User: The target is a bacterial dihydroorotate dehydrogenase, with this sequence: MSILLVGGDKLDNIKEKLTEKGFKNIEHVSGRKKSDKKIKIPEKTDLVLVFVDYVGHKLSQTIKEQSRKCDVRIAFSKRSWTCMEKTIQKCIEDIGNDKRSSI

The starting nanobody, numbered sequentially along the chain, is: QVQLQESGGGLVQAGGSLRLSCAASGNISSLPVIGWYRQAPGKEREFVAAIYRDGSTYYADSVKGRFTISRDNAKNTVYLQMNSLKPEDTAVYYCASIFAGYWGQGTQVTVSS

Here is the predicted structure of the unmutated complex.
Amino acid sequence: MSILLVGGDKLDNIKEKLTEKGFKNIEHVSGRKKSDKKIKIPEKTDLVLVFVDYVGHKLSQTIKEQSRKCDVRIAFSKRSWTCMEKTIQKCIEDIGNDKRSSI
Amino acid sequence: QVQLQESGGGLVQAGGSLRLSCAASGNISSLPVIGWYRQAPGKEREFVAAIYRDGSTYYADSVKGRFTISRDNAKNTVYLQMNSLKPEDTAVYYCASIFAGYWGQGTQVTVSS
Repeated sequence: MSILLVGGDKLDNIKEKLTEKGFKNIEHVSGRKKSDKKIKIPEKTDLVLVFVDYVGHKLSQTIKEQSRKCDVRIAFSKRSWTCMEKTIQKCIEDIGNDKRSSI
Repeated sequence: QVQLQESGGGLVQAGGSLRLSCAASGNISSLPVIGWYRQAPGKEREFVAAIYRDGSTYYADSVKGRFTISRDNAKNTVYLQMNSLKPEDTAVYYCASIFAGYWGQGTQVTVSS
């Protein structure tokens, strides 16, 4: 399962914690560079998580539009593990509930 | 590849208990999250409970305090202990490895009043 993190400078132990939750591919963009305005959601991304305390309104709108275009789930959270964990858990529950293909 | 097989479903009276089992064909500790979902006739499938590799557990509000998910890595099995069952709990229960996309065939739970 793949996640794109948007915002913040360093991820330190967040990558390890996400690996424990089952994310095999963890991509990160800080959103502070001008090239970050051209952010493209990697193919096969299952979740985009935007850190609301690090990302400006313009970048948030850009990512929202790309997530809608690519049909990728997007969520917003403060950059703290407590907030992230709750947000990620809800997304995971919803992924299992929203399965398109027949069982 | 991991195959999941549910067991332990059946008919039980309201207020009763059942324990569902989800046996994995592969090493269950390699699966980062195992969950239970349920689907009643004519309704959308809904989340019930999940257990992560790190031992953390999560429950739907409708089952909190009544259901307990647990894992026995030595037996390669995840359990769902269902207590204080209600007719509203009647459904087919599915074990899933959500990230890997593995689903069991389901086990029927029927709670009579």

Expert: Every structure and binding outcome here is computed, and none is backed by experiment.

User: What does the swap D54W do? The binder's D54, in CDR2, only grazes target E20 and K21.

Expert: Predicted binding is weaker, and the model cannot place the binder with confidence. Such faint contacts do little to explain this, though tryptophan may be too bulky here. The starting sequence remains the working design.

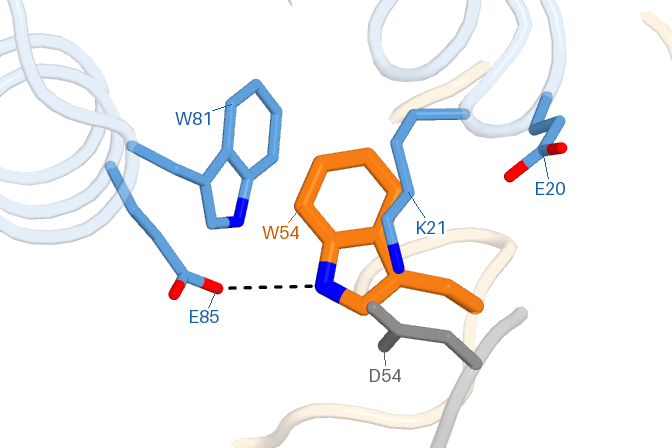
D54W beside target E20, K21, W81 and E85, with the old side chain gray, the new one orange and the target's residues blue. In every panel, a dashed line is a polar contact in that particular model; only those that persist from model to model count as bonds in the text.

User: What about T57S with Y58T, both in CDR2? T57 has no steady contact, while Y58 hydrogen-bonds to target K21 and E85 and lies against E85 and Q89.

Expert: The modelled interface is about as good as before, so neither swap is kept. S57 stays uninvolved, and T58 touches and hydrogen-bonds to target Q89. The pose shifts: the binder's V33 and Y37 gain contacts with target I92, while its Y52 loses a hydrogen bond to Q89 and its framework lets go of N97. The gains and losses seem to cancel.

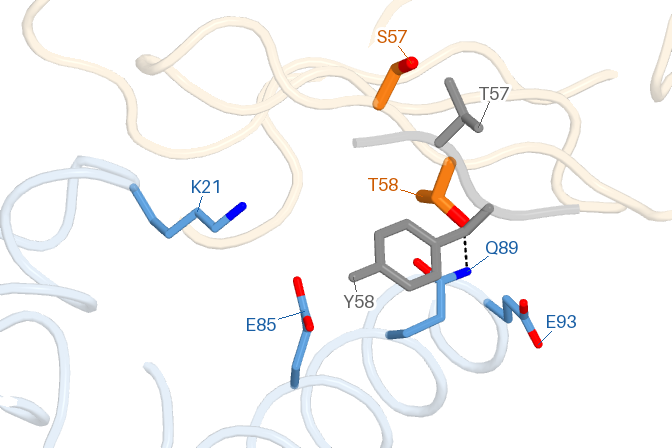
Y58T and T57S with target K21, E85, Q89 and E93.

User: Take P32R and Y52H together. P32, in CDR1, rests on target G22. Y52, in CDR2, lies against target K21, Q89 and I92 and hydrogen-bonds to Q89.

Expert: The modelled interface deteriorates sharply, leaving no reliable pose. Arginine may not fit so close to the target's backbone, and histidine offers less nonpolar surface than tyrosine. Either could be responsible.

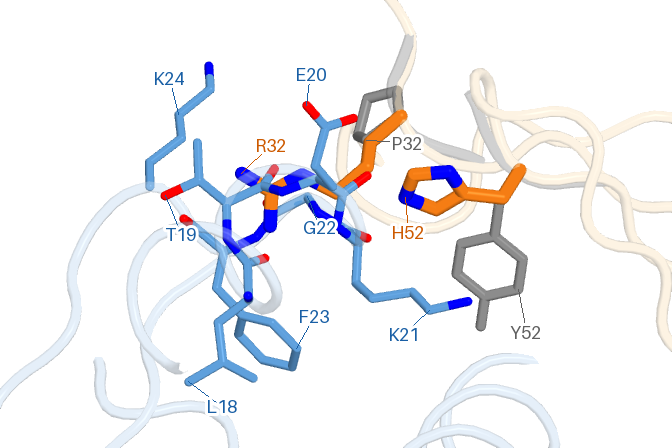
P32R and Y52H, overlaid on the earlier pose, with target L18 through K24.

User: How does D54E with Y58K fare? D54 brushes target E20 and K21, and Y58 engages K21, E85 and Q89.

Expert: This design is expected to be a weaker binder, and its placement is uncertain. A lysine at 58 might be repelled by target K21, or the longer acid at 54 might sit badly beside E20. The pair doesn't tell these apart.

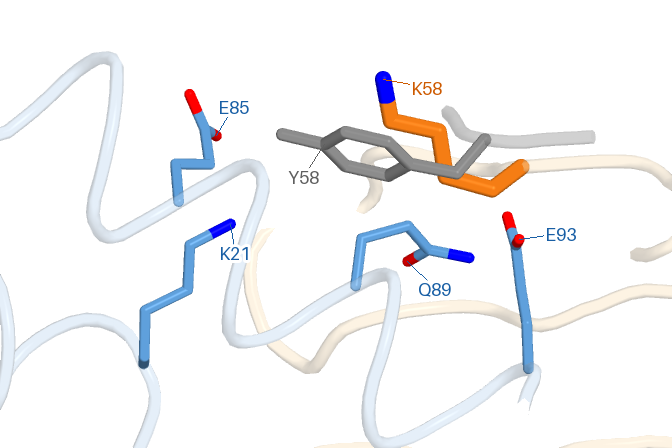
Y58K with target K21, E85, Q89 and E93.

User: And Y52F with F99V? Y52 has its hydrogen bond to target Q89, and F99, in CDR3, touches target M1, K21, G22 and I92.

Expert: Predicted binding is much weaker, with no dependable pose. One swap removes a hydroxyl and the other replaces a ring with a short branch. Lost nonpolar packing at 99 is a plausible cause, but neither swap is isolated.

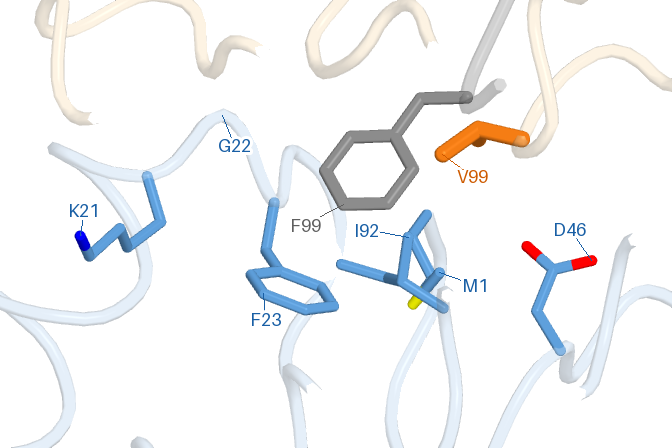
F99V with target M1, K21, G22, F23, D46 and I92.

User: Suppose Y52K comes with Y58F. Both tyrosines contact target K21 and Q89, with Y52 also reaching I92 and Y58 reaching E85.

Expert: The modelled interface deteriorates badly, and no convincing pose emerges. Lysine would put a positive charge near target K21 and take a ring away from I92, which looks more disruptive than losing the hydroxyl at 58. That is only an inference.

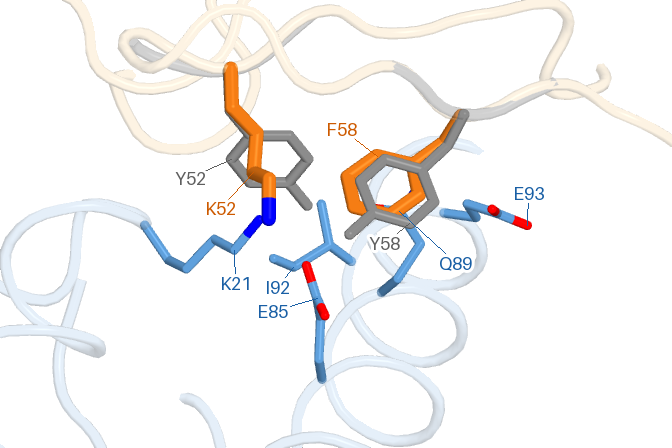
Y52K and Y58F, overlaid on the earlier pose, with target K21, E85, Q89, I92 and E93.

User: What happens with R53L and Y58F? R53, in CDR2, hardly reaches target T19 and E20, while Y58 hydrogen-bonds to K21 and E85.

Expert: The modelled interface improves, and this becomes the working design. L53 settles on target G22, and F58 still lies against E85 and Q89 without the hydrogen bonds. The binder's D54 gains a backbone hydrogen bond with target E20, its Y37 gains one to the backbone of I92, and its P32 reaches M1. Leucine may let CDR2 sit closer, although the credit belongs to the pair.

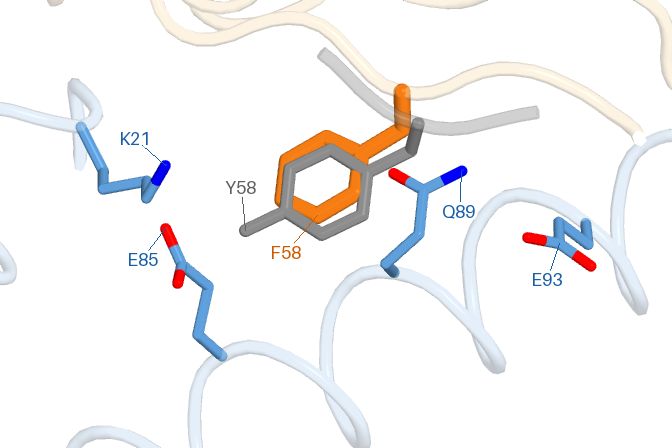
Y58F with target K21, E85, Q89 and E93.

User: What about Y52N alone? Y52 now lies against target K21 and Q89, still hydrogen-bonding to Q89.

Expert: This is expected to be a far weaker binder, and the model finds no trustworthy pose. Asparagine can form hydrogen bonds but lacks tyrosine's reach and flat surface, which suggests that the large ring matters.

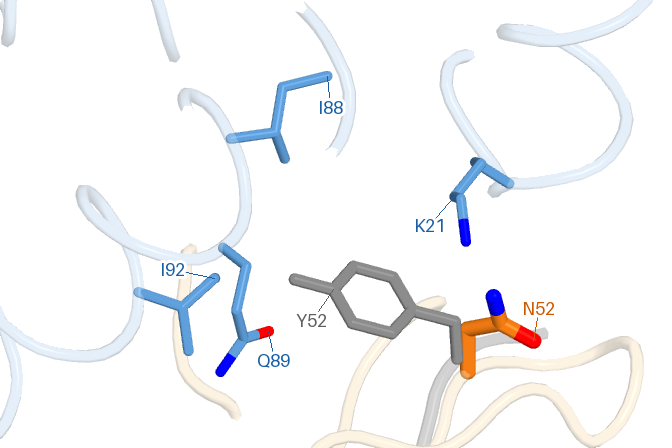
Y52N, overlaid on the earlier pose, with target K21, I88, Q89 and I92.

User: How about P32A? The proline touches target M1 and G22.

Expert: Predicted binding is stronger, and A32 joins the working design. Alanine touches the same residues, so its contacts don't explain the gain. Removing proline's backbone constraint may let CDR1 settle more comfortably.

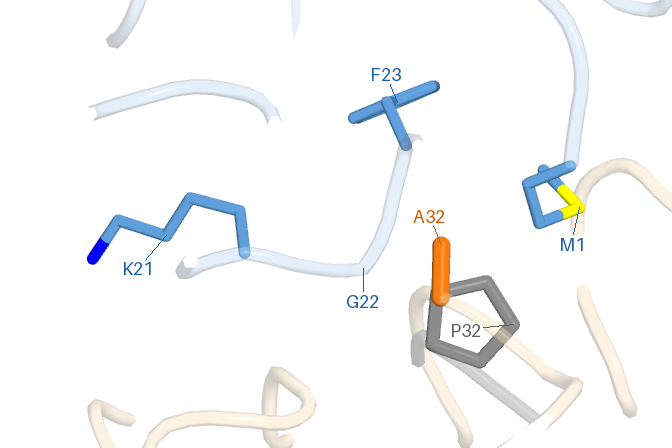
P32A with target M1, K21, G22 and F23.

User: Consider F99W with Y102W in CDR3. F99 now nestles among target M1, F23, D46, L47, R73, I88, C91 and I92, while Y102 has no lasting contact.

Expert: Predicted binding is essentially unchanged, so the working design stands. W99 keeps target M1, F23, D46, L47 and I92 and adds I95, but loses R73, I88 and C91. W102 stays off the target. This largely hydrophobic pocket seems to accept a bigger ring without rewarding it.

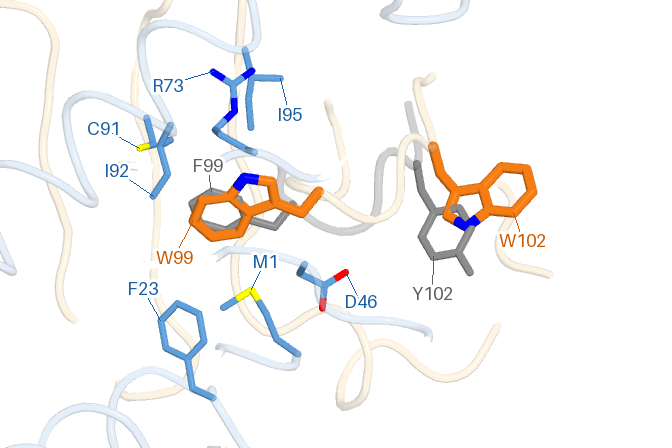
F99W and Y102W with target M1, F23, D46, R73, C91, I92 and I95.

User: What does D54W do in this background? D54 now lies against target E20 and K21. It has a salt bridge to K21 and a backbone hydrogen bond with E20, whose like charge is close by.

Expert: The modelled interface deteriorates severely, and the binder has no reliable placement. Tryptophan cannot form the salt bridge, and its bulk probably disturbs the close backbone pairing. Removing the like charge beside E20 apparently doesn't compensate.

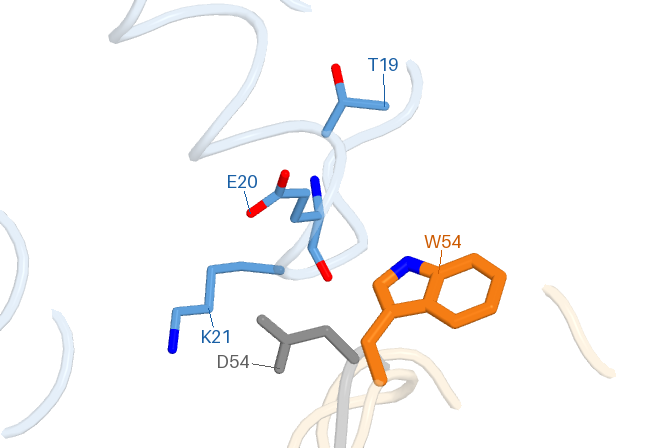
D54W with target T19, E20 and K21.

User: And Y52W with A100Y? Y52 currently rests on target K21 and I92, and A100, in CDR3, just skims target M1 and D46.

Expert: The modelled interface holds about level, and neither swap is carried forward. W52 adds target F23 and I88 to its contacts, and Y100 lies against M1 and D46, but the binder's F99 loses F23. The two rings may be competing for the same surface. Still, 52 tolerates another large aromatic.

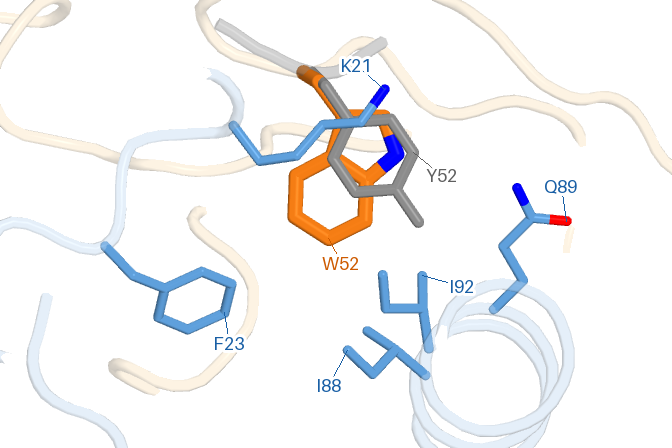
Y52W with target K21, F23, I88, Q89 and I92.

User: What comes of I34V with F58V? I34, in CDR1, makes no steady contact, and F58 touches target Q89 and I92.

Expert: This design is expected to be a stronger binder, and both swaps enter the working design. V34 remains off the target, V58 touches only Q89, and the binder's Y52 now reaches target I88. A smaller neighbor may give Y52 room, though an indirect effect of V34 is also possible.

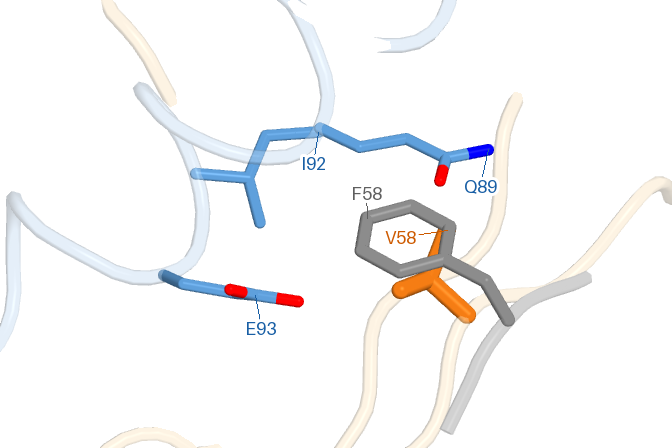
F58V with target Q89, I92 and E93.

User: How about V33I with A100R? V33, in CDR1, touches target M1, and A100 has only a faint contact with target D46.

Expert: Predicted binding is stronger, making this the working design. I33 reaches target F23 as well as M1, R100 lies against M1 and D46, and the binder's I98 gains contact with target I95. The extra carbon at 33 probably fills hydrophobic space, and arginine suits the acidic D46, though no salt bridge appears. Their shares can't be separated.

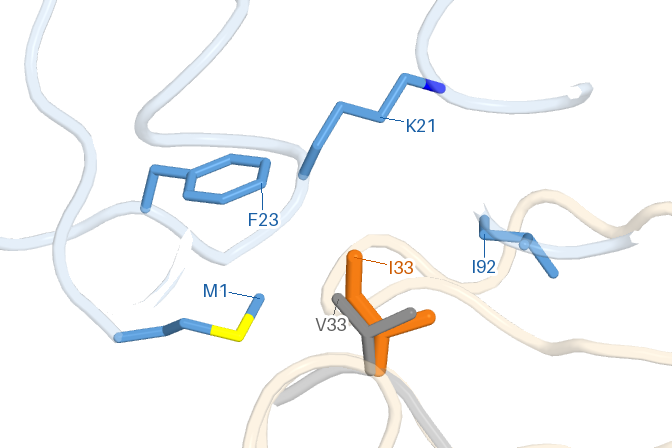
V33I with target M1, K21, F23 and I92.

User: What if I33, which sits against target M1 and F23, is changed by I33P?

Expert: The modelled interface deteriorates, so isoleucine stays. P33 keeps target M1 but loses F23. The binder's A32 also loses M1 and its F99 loses D46, although L53 picks up K21. Proline likely lacks the reach and may distort the loop.

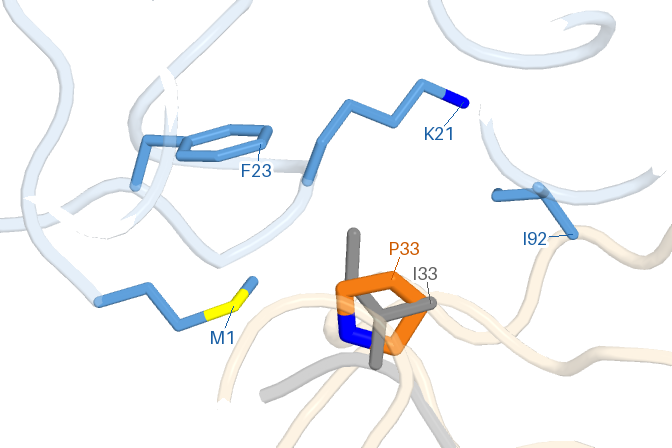
I33P with target M1, K21, F23 and I92.

User: Take S30W with A50P. S30, in CDR1, has no steady contact, and A50, in CDR2, only brushes target I92.

Expert: Predicted binding is far weaker, with no credible pose. The old contacts don't account for that. Proline could disrupt the strand leading to the binder's Y52, but the tryptophan cannot be ruled out.

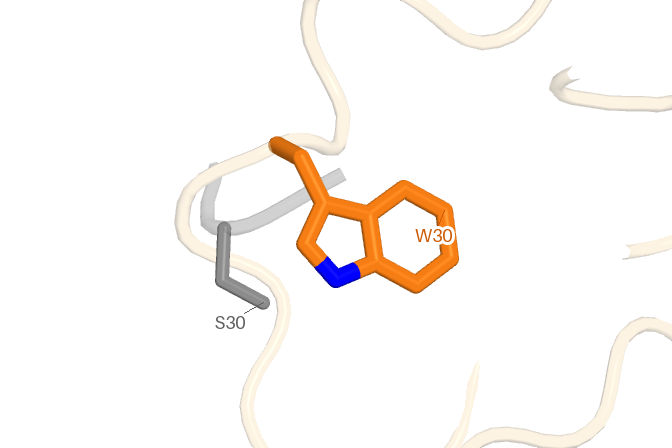
S30W, overlaid on the earlier pose, with no target residue near enough to draw.

User: What does S30E do at that same noncontacting serine?

Expert: Predicted binding stays about the same, and the swap is not kept. E30 makes no steady contact either, which probably explains the indifference. The binder's R100 forms a salt bridge with target D46, without a clear overall benefit.

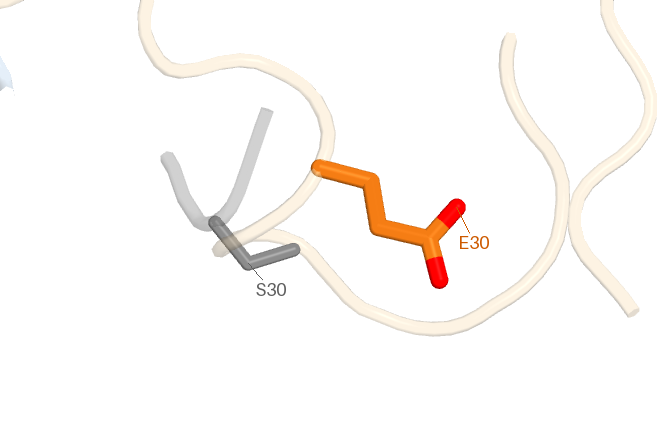
S30E, with no target residue near enough to draw.

User: And I33D with L53M? I33 touches target M1 and F23, while L53 rests on G22 and shares a backbone hydrogen bond with K21.

Expert: A much weaker binder is expected, and the pose is no longer dependable. Aspartate would press a charge against nonpolar side chains, making it the likelier cause, though the milder swap to methionine is untested alone.

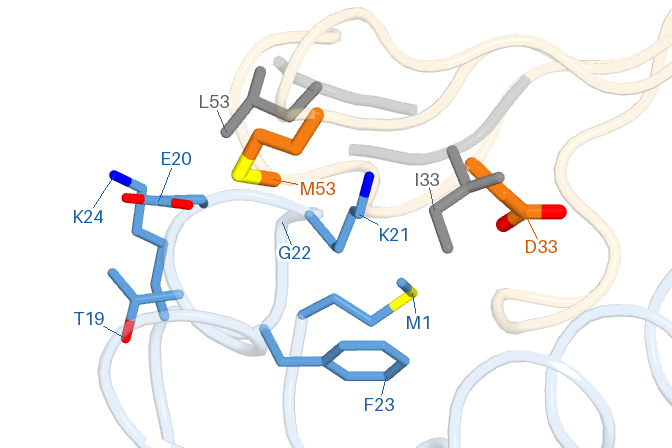
L53M and I33D, overlaid on the earlier pose, with target M1 and T19 through K24.

User: What about I98K with F99I? I98, in CDR3, lies on target I92 and I95, and F99 fills the pocket lined by M1, F23, L47, I88, C91 and their neighbors.

Expert: The modelled interface deteriorates drastically, with no reliable placement. Lysine brings a charge to a hydrophobic patch, and isoleucine probably cannot fill the pocket as a ring does. Either or both could be the cause.

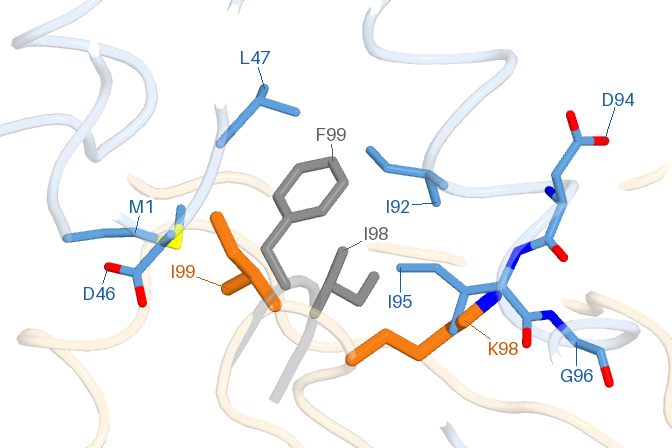
F99I and I98K, overlaid on the earlier pose, with target M1, D46, L47, I92, D94, I95 and G96.

User: Which design is best overall?

Expert: The working design carrying P32A, V33I, I34V, R53L, Y58V and A100R. Its modelled interface is confident, and predicted binding is far stronger than at the start.

Its sequence is: QVQLQESGGGLVQAGGSLRLSCAASGNISSLAIVGWYRQAPGKEREFVAAIYLDGSTVYADSVKGRFTISRDNAKNTVYLQMNSLKPEDTAVYYCASIFRGYWGQGTQVTVSS

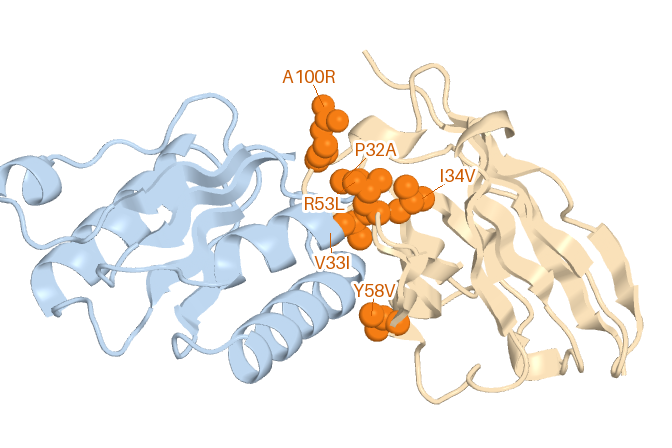
The final complex, with the target pale blue, the binder pale orange and the side chains that differ from the start as orange spheres.

User: What does this target want from a binder?

Expert: The predictions favor covering the hydrophobic surface formed by target M1, F23, L47, I88, C91, I92 and I95. On the binder, that means an aromatic ring at 99, a large aromatic such as tyrosine or tryptophan at 52, and isoleucine at 33 and 98. Framework Y37, R45, F47 and W103 hold the target's helix from I92 to G96, though no swap tests them.

Along target E20 to G22, the predictions favor a close fit, with alanine at binder position 32, leucine at 53 and aspartate at 54. L53 and D54 pair with the target's backbone, and both D54 and S56 engage the side chain of K21. Position 58 needs neither a ring nor a hydroxyl, and arginine at 100 fits beside target D46.

The clearest swaps to avoid, each tested alone, are tryptophan at 54, asparagine at 52 and proline at 33. Paired swaps also warn, less certainly, against charges at 32, 33, 52, 58 or 98, proline at 50, and losing the ring at 99. Simply enlarging the aromatics at 52 and 99 brings no predicted gain in the combinations tried.